The target is a DUF1971 domain-containing protein from Methylibium sp. Its binding site spreads over strands, a short helix and the neighbouring loops, forming a hydrophobic patch with polar and charged residues around it.

Target sequence: MKRSSASEPSHSTPVFDQATLPAALRRERRTEPGVWGVIRMLEAQVQLSFMDPPQTKILSRGSPGLLLPDQPHLVEPIGAMRMQVEFYERLPKA

The binder is a helical miniprotein of 89 residues, which starts as: GLAEFEFVAKVLDDVKKLGDKVPLEELKKLVELAAKDPDANVDFMGKLDALAREDKELFDRVFERFMEAAKDFPEIQADLKEVKDRYDQ

Modelled complex:
């Protein structure tokens, strides 16, 4: 059945650009327990940094970012960009 | 989770309908959620930014009410000011 599958988010944020990206995403944070996030780039790039274990990724339109529950991370724009965050209640299908 | 995102949406919809007549207690509950749930915080700030872009007059009317609701949450006060500063000329 196609009910509540991980291929569709339970919620999507508004689109953010480099000026509107909320401070909570730019400071070290964790997704809530039981929540997965996907950072989807609509234009250009951001840097996604994880702290445990340390890892840095450049996200782009073809390379979204997966956020696991309770995983510390932060986002830094690499200049002008557009992105949206999707939230899931189970492991998303990338 | 979903319940928290629905509450964010509900409060912002109430703000659009009632303006500065939205009960302070409802605004306080949203601020408290945003202080403890970073996912809800991100969604709230995004929707608040959209409100400020779409209806600056309404945003300006409710901004001080949100700041009052956030009086014990300096981090949320800073987040709110970031939105307001973006749209002040």
């Amino acid at each position: 059945m196609k009910r509540s599958s991980a291929s569709e988010p339970s919620h999507s944020t508004p689109v953010f650009d480099q000026a509107t990206l909320p401070a909570a995403l730019r400071r070290e944070r964790r997704t809530e327990p039981g929540v997965w996030g996907v950072i989807r780039m609509l234009e250009a790039q951001v840097q996604l940094s994880f702290m445990d274990p340390p890892q840095t990724k450049i996200l782009s339109r073809g390379s979204p970012g997966l956020l696991l529950p309770d995983q510390p991370h932060l986002v830094e724009p690499i200049g002008a960009m557009r992105m949206q965050v999707e939230f899931y209640e189970r492991l998303p299908k990338a | 989770g979903l319940a928290e995102f629905e509450f964010v949406a509900k409060v912002l919809d109430d703000v659009k309908k009632l303006g500065d007549k939205v009960p302070l207690e409802e605004l306080k509950k949203l601020v408290e959620l945003a202080a403890k749930d970073p996912d809800a915080n991100v969604d709230f700030m995004g929707k608040l930014d959209a409100l400020a872009r779409e209806d600056k007059e309404l945003f300006d009317r409710v901004f001080e009410r949100f700041m009052e609701a956030a009086k014990d949450f300096p981090e949320i006060q800073a987040d709110l000011k970031e939105v307001k500063d973006r749209y002040d000329q």

Binder helix 3 lies across the site, with V42 against target F16 and L25, D39 paired with target R29, and D43 hydrogen-bonded to target H11. Helix 1 supplies F5, while helix 5 reaches target A19, T20, R26 and R27. All structures here are predictions, and the effect of each mutation is inferred from the computed interface rather than measured.

Round 1 tries M45L, at a helix 3 methionine that rests against target P22. Computed binding goes down. Leucine still meets P22, and the binder picks up contacts with target A19 and E32, but binder N41 loses target A24. The shorter, branched side chain may seat the helix a little differently.

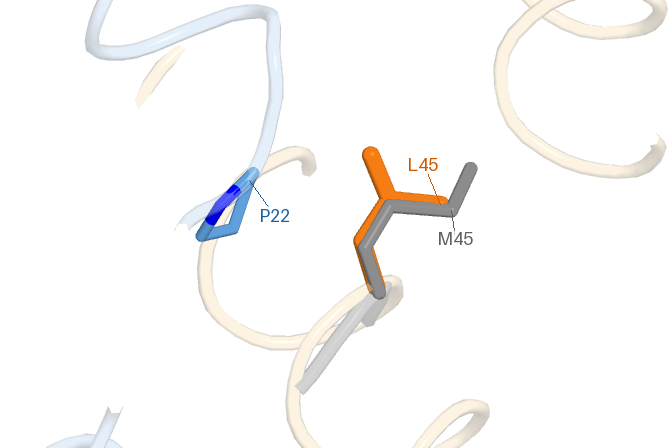
M45L beside target P22, with the old side chain in gray, the new one in orange and target residues in blue. These views use one predicted model apiece and draw its polar contacts as dashes; the description keeps to bonds found in a majority of the models.

Round 2 combines two mutations, D37N/M45L. Binder D37 sits in a loop against the like-charged target E32, and M45 touches target P22. The pair is predicted to be damaging. Both contacts persist, and binder N41 again leaves target A24. Removing the charge is apparently not enough to offset the leucine.

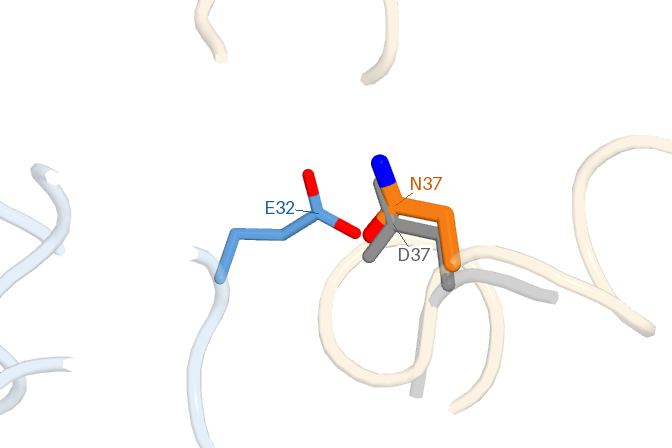
D37N next to target E32.

Round 3 makes K36R in helix 2, where the lysine only grazes target E32. Computed binding is about unchanged, and the starting design is kept. Arginine is just as peripheral, which probably explains why exchanging one positive side chain for another is tolerated.

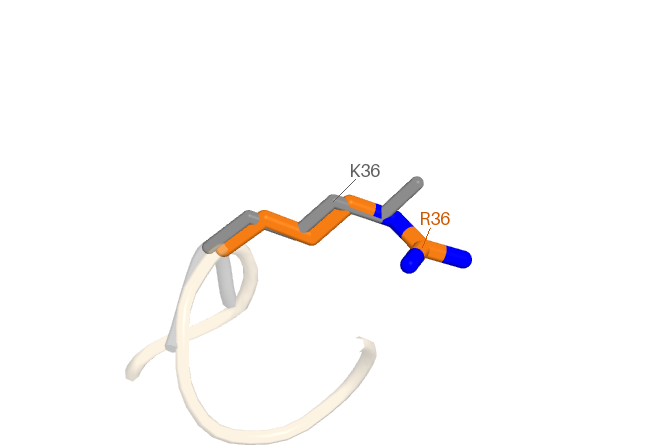
K36R, with no target residue near enough to draw.

In round 4, F5Y adds a hydroxyl to the helix 1 ring that lies against target H11 and F87. The predicted loss is large, and the binder can no longer be placed reliably. The hydroxyl may lack either room or a hydrogen-bond partner there.

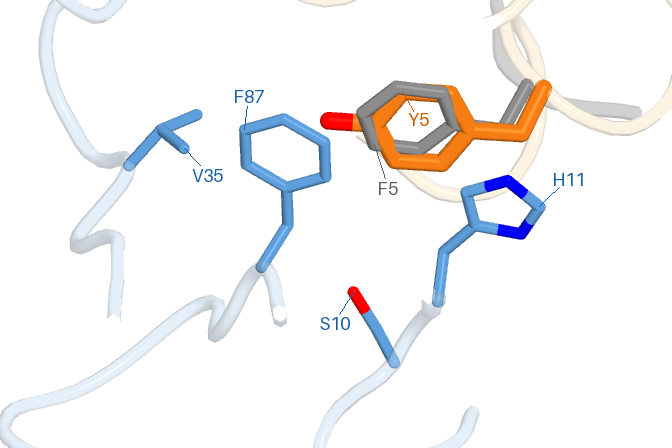
F5Y with target S10, H11, V35 and F87.

Round 5 tests E82F, replacing a helix 5 glutamate that forms a salt bridge with target R26. Computed binding falls sharply, leaving no trustworthy arrangement of the complex. Phenylalanine cannot make that bridge, and its bulky ring may be a poor match for this polar edge.

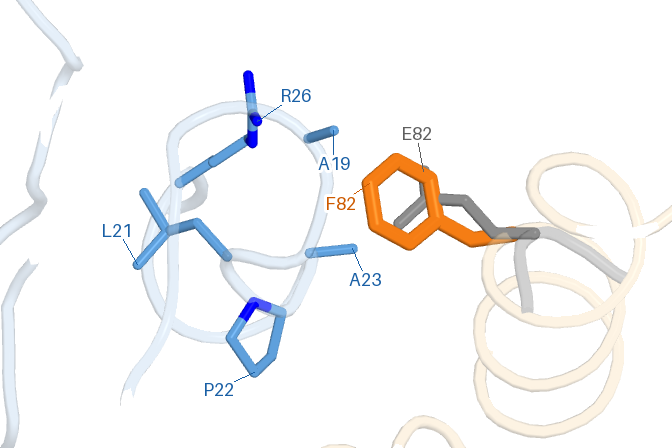
E82F with target A19, L21, P22, A23 and R26.

Round 6 is D39W/E82Q. Binder D39 bridges to target R29, touches target T31 and F87, and hydrogen-bonds to the backbone of target E32; binder E82 pairs with target R26. The combination is predicted to be very damaging, and its docking is uncertain. Two charges vanish as a large ring arrives, so the blame cannot be divided.

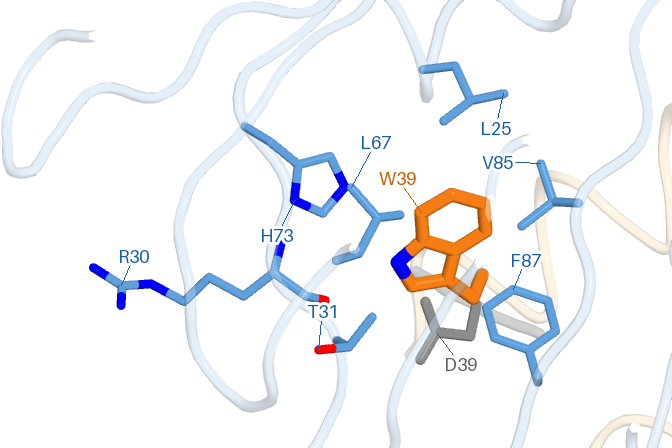
D39W among target L25, R30, T31, L67, H73, V85 and F87.

Round 7 introduces V42I/M45L on helix 3, where the valine contacts target F16 and L25 and the methionine contacts target P22. Computed binding goes up, making this the best design so far. I42 reaches target T13, P22, L25, R29, V85 and F87, while L45 stays on P22. Binder P38 also shifts from target R29 to T31 and E32. Since M45L alone is a predicted loss, the gain points to isoleucine, whose extra carbon probably fills the hydrophobic patch better. Both mutations are carried forward.

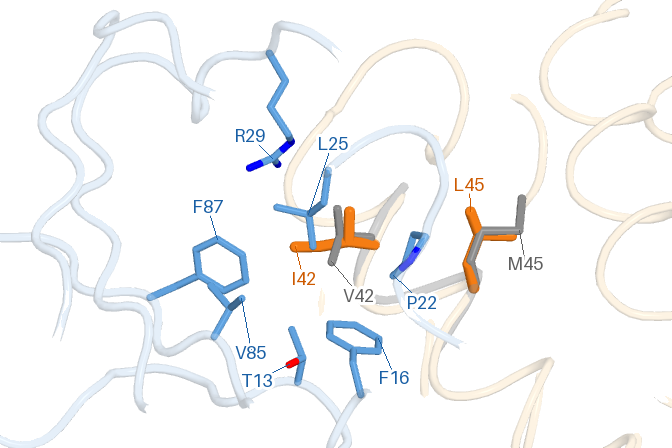
V42I/M45L with target T13, F16, P22, L25, R29, V85 and F87.

Round 8 applies D39N/D43E to the helix 3 aspartates that engage target R29 and H11, respectively. A large predicted loss follows, with no dependable binding mode. Although both changes are conservative, one removes a charge and the other moves a carboxylate outward, and either could upset closely spaced polar contacts.

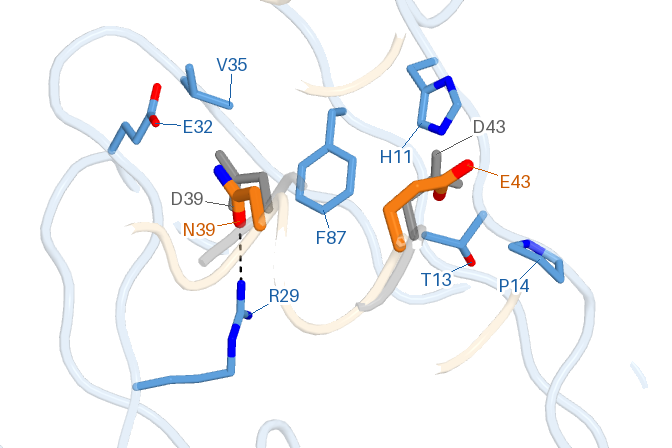
D39N/D43E with target H11, T13, P14, R29, E32, V35 and F87.

In round 9, D39W/R86F replaces the partner of target R29 along with a helix 5 arginine that touches target T20 and hydrogen-bonds to the backbone of target A19. Computed binding drops steeply, and the binder's position becomes unclear. Aromatic rings probably cannot stand in for these charged groups, though their separate effects are unknown.

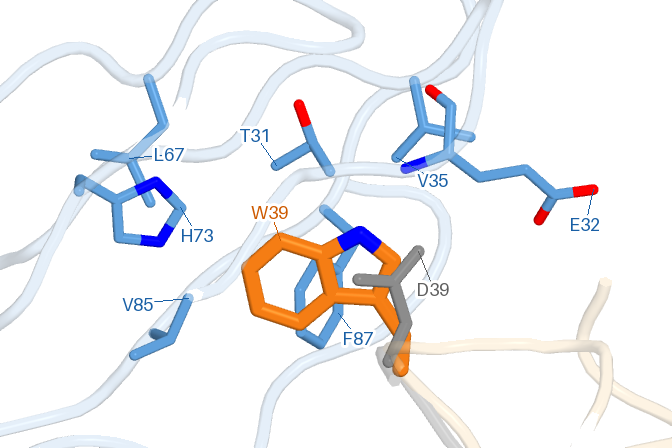
D39W with target T31, E32, V35, L67, H73, V85 and F87.

Round 10 tries D39N/D43A, neutralizing the aspartate at target R29 and trimming the one at target H11 to a methyl group. This is predicted to be highly damaging, and no convincing complex emerges. The likely cost is the salt bridge, the hydrogen bond or both.

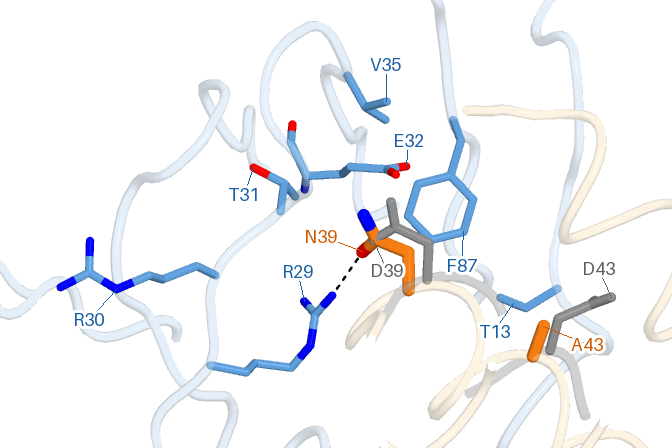
D39N/D43A with target T13, R29, R30, T31, E32, V35 and F87.

Round 11 reverses a charge with D49R, at a helix 3 aspartate lying against target T20. The result is a large predicted loss. With the binder's placement in doubt, the contacts offer no explanation, although arginine may simply be too long for the space.

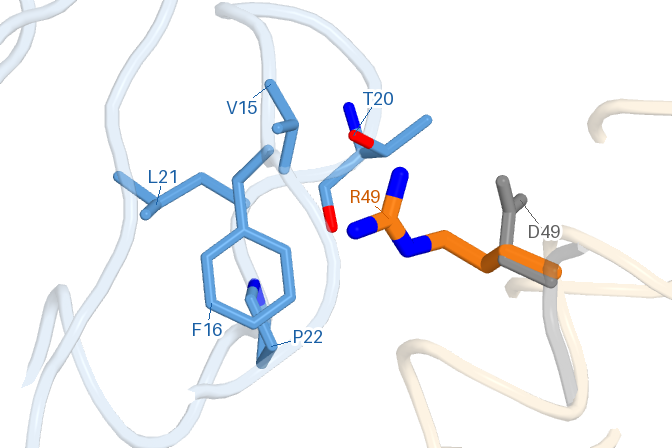
D49R laid onto the earlier design's pose, with target V15, F16, T20, L21 and P22.

Round 12 makes D37N by itself, at the loop aspartate beside target E32. It is predicted to be advantageous and joins the best design so far. Asparagine keeps the contact with a similar shape and no charge, presumably relieving repulsion between the two acids. In round 2, M45L may have masked this benefit.

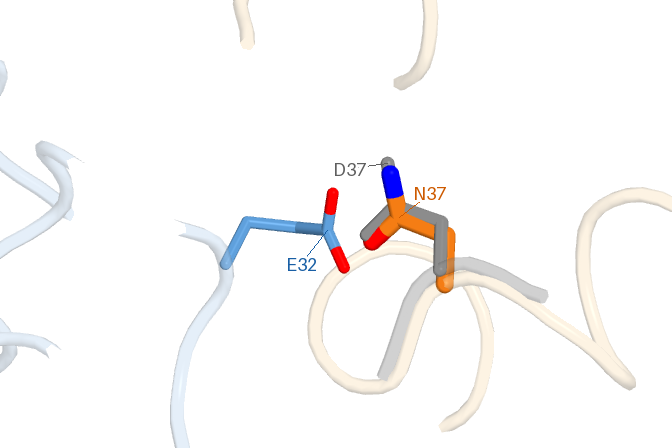
D37N beside target E32.

Round 13 places L2E near the start of helix 1, where the leucine makes only glancing contact with target S10 and E89. Computed binding rises, and the mutation is kept. Glutamate is equally marginal to the interface, so the contacts do not explain the gain. One possibility is that a negative charge suits the amino end of the helix.

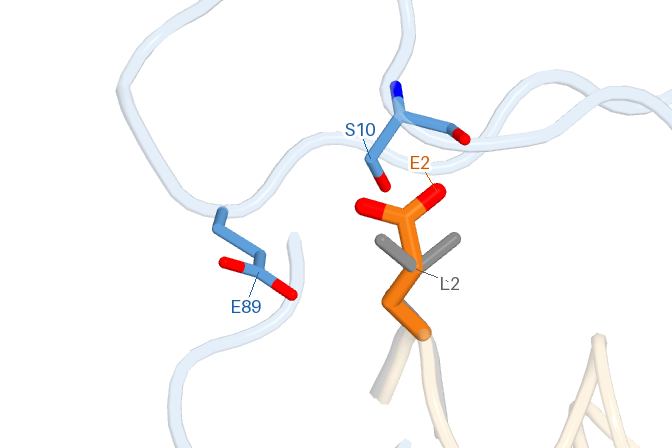
L2E with target S10 and E89.

Round 14 tests F5H/D39Y. Binder F5 leans on target H11 and F87, and D39 links target R29 to the backbone of target E32. Computed binding goes far down, and the complex has no well-defined geometry. A more polar ring at position 5, a bulky neutral one at 39, or both could be responsible.

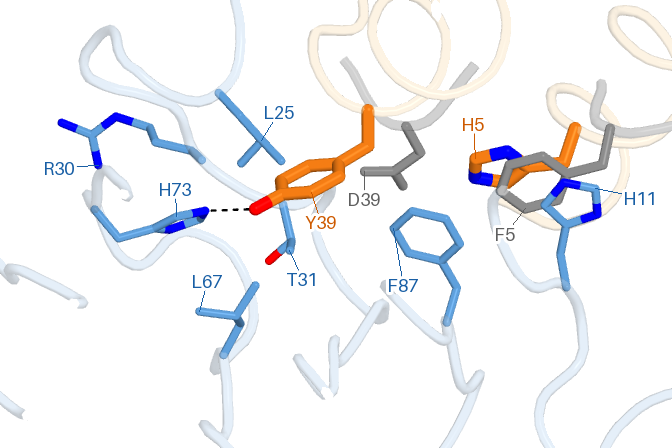
F5H/D39Y with target H11, L25, R30, T31, L67, H73 and F87.

In round 15, D43E alone lengthens the aspartate that hydrogen-bonds to target H11. The predicted loss is large. Glutamate retains the hydrogen bond, while binder K47 loses its contact with target P14. That modest change hardly accounts for the outcome, but the extra methylene may strain the fit. It also suggests that D43E could have been enough to spoil round 8.

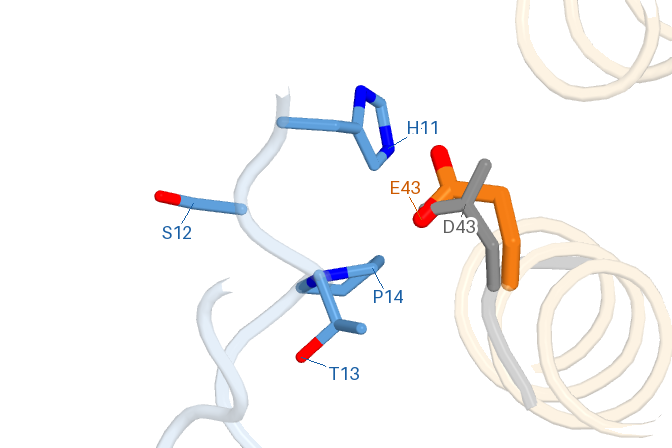
D43E with target H11, S12, T13 and P14.

Round 16 brings G46P to a helix 3 glycine that just brushes target P14 and F16. It is predicted to be severely damaging. Proline contacts both residues more fully, and the binder rearranges around target E32: G1 and N37 gain hydrogen bonds, P38 loses contact and the like-charged E4 comes close. Proline lacks a backbone amide hydrogen and probably distorts the helix, outweighing any added contacts.

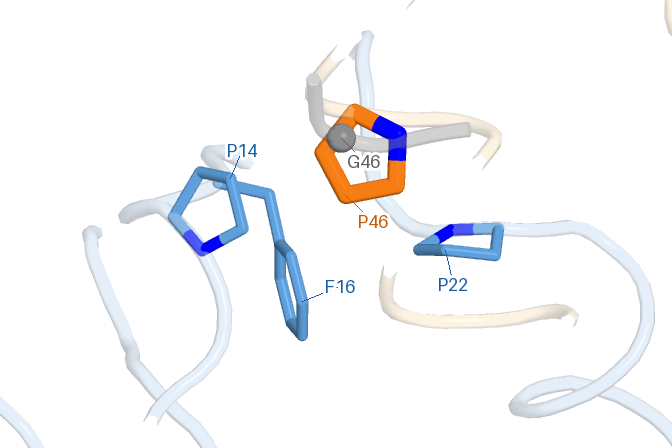
G46P with target P14, F16 and P22.

Round 17 is D39E/D43L, extending the acid paired with target R29 and making the partner of target H11 hydrophobic. Computed binding falls a long way, with no reliable docking. Keeping the charge at position 39 does not suffice in this pair, though leucine's inability to form a side-chain hydrogen bond could explain the loss by itself.

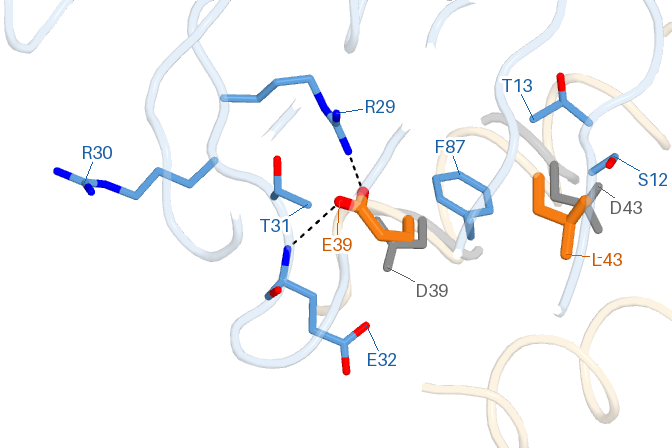
D39E/D43L with target S12, T13, R29, R30, T31, E32 and F87.

Round 18 tries I42W, at the isoleucine nestled among target T13, P22, L25, R29, V85 and F87. A heavy predicted loss results, and the binder finds no clear seat. A hollow that accepts valine and isoleucine is probably too small for an indole ring.

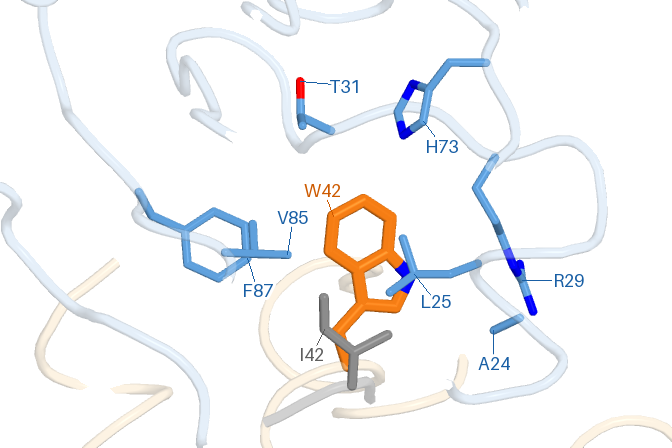
I42W with target A24, L25, R29, T31, H73, V85 and F87.

Round 19 makes L45I, exchanging the leucine on target P22 for its isomer. Computed binding goes down, so leucine stays. The P22 contact survives and gives no clear reason, though branching next to the backbone may suit this helical position less well.

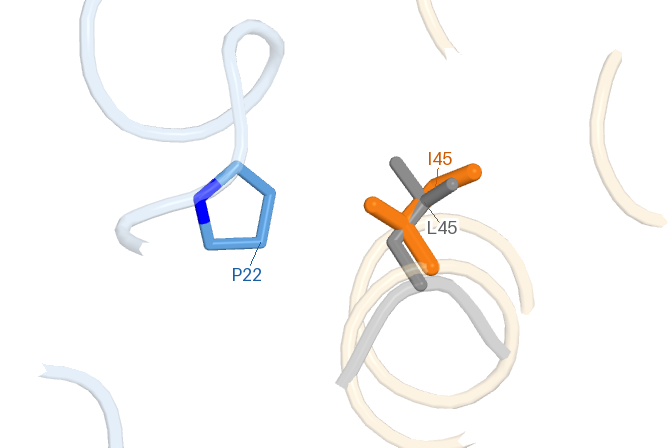
L45I beside target P22.

The best design overall carries L2E/D37N/V42I/M45L, a large predicted gain over the start, and its interface is modelled with confidence.

Final sequence: GEAEFEFVAKVLDDVKKLGDKVPLEELKKLVELAAKNPDANIDFLGKLDALAREDKELFDRVFERFMEAAKDFPEIQADLKEVKDRYDQ

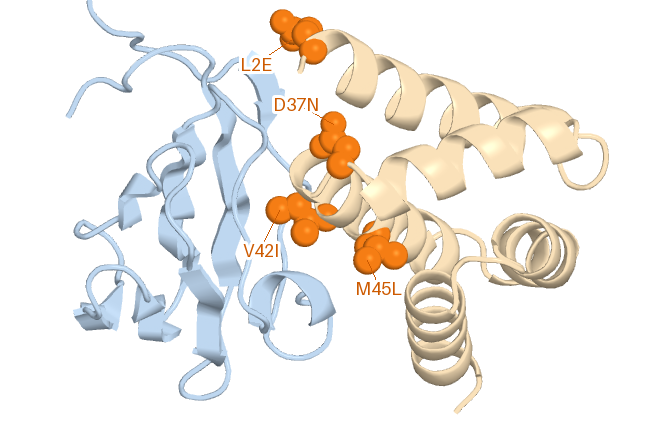
The whole final complex, with the target in pale blue, the binder in pale orange and the side chains of L2E/D37N/V42I/M45L as orange spheres.

Against this target, the predictions favor a helix that presents a medium-sized hydrophobic side chain between two short acids. Isoleucine does best among the residues tried at binder position 42, where it fills the patch around target L25, V85 and F87. Aspartate at 43 meets target H11, and even glutamate is a poor substitute. Aspartate at 39 engages target R29 and the backbone of target E32; every variant lacking it is a large predicted loss, although each also carries a second mutation.

Around that core, the predictions favor phenylalanine at binder position 5 against target H11 and F87, neutral asparagine at 37 beside target E32, and glutamate at 2 for reasons the contacts leave open. Leucine at 45 is preferred to isoleucine, but shows no advantage of its own over methionine. Binder D49 and E82 are best retained, as is R86 on weaker evidence. The changes to avoid are a bulky ring at 42 or 82, a hydroxyl on the ring at 5, arginine at 49, an acid facing target E32, and proline at 46 within the interface helix.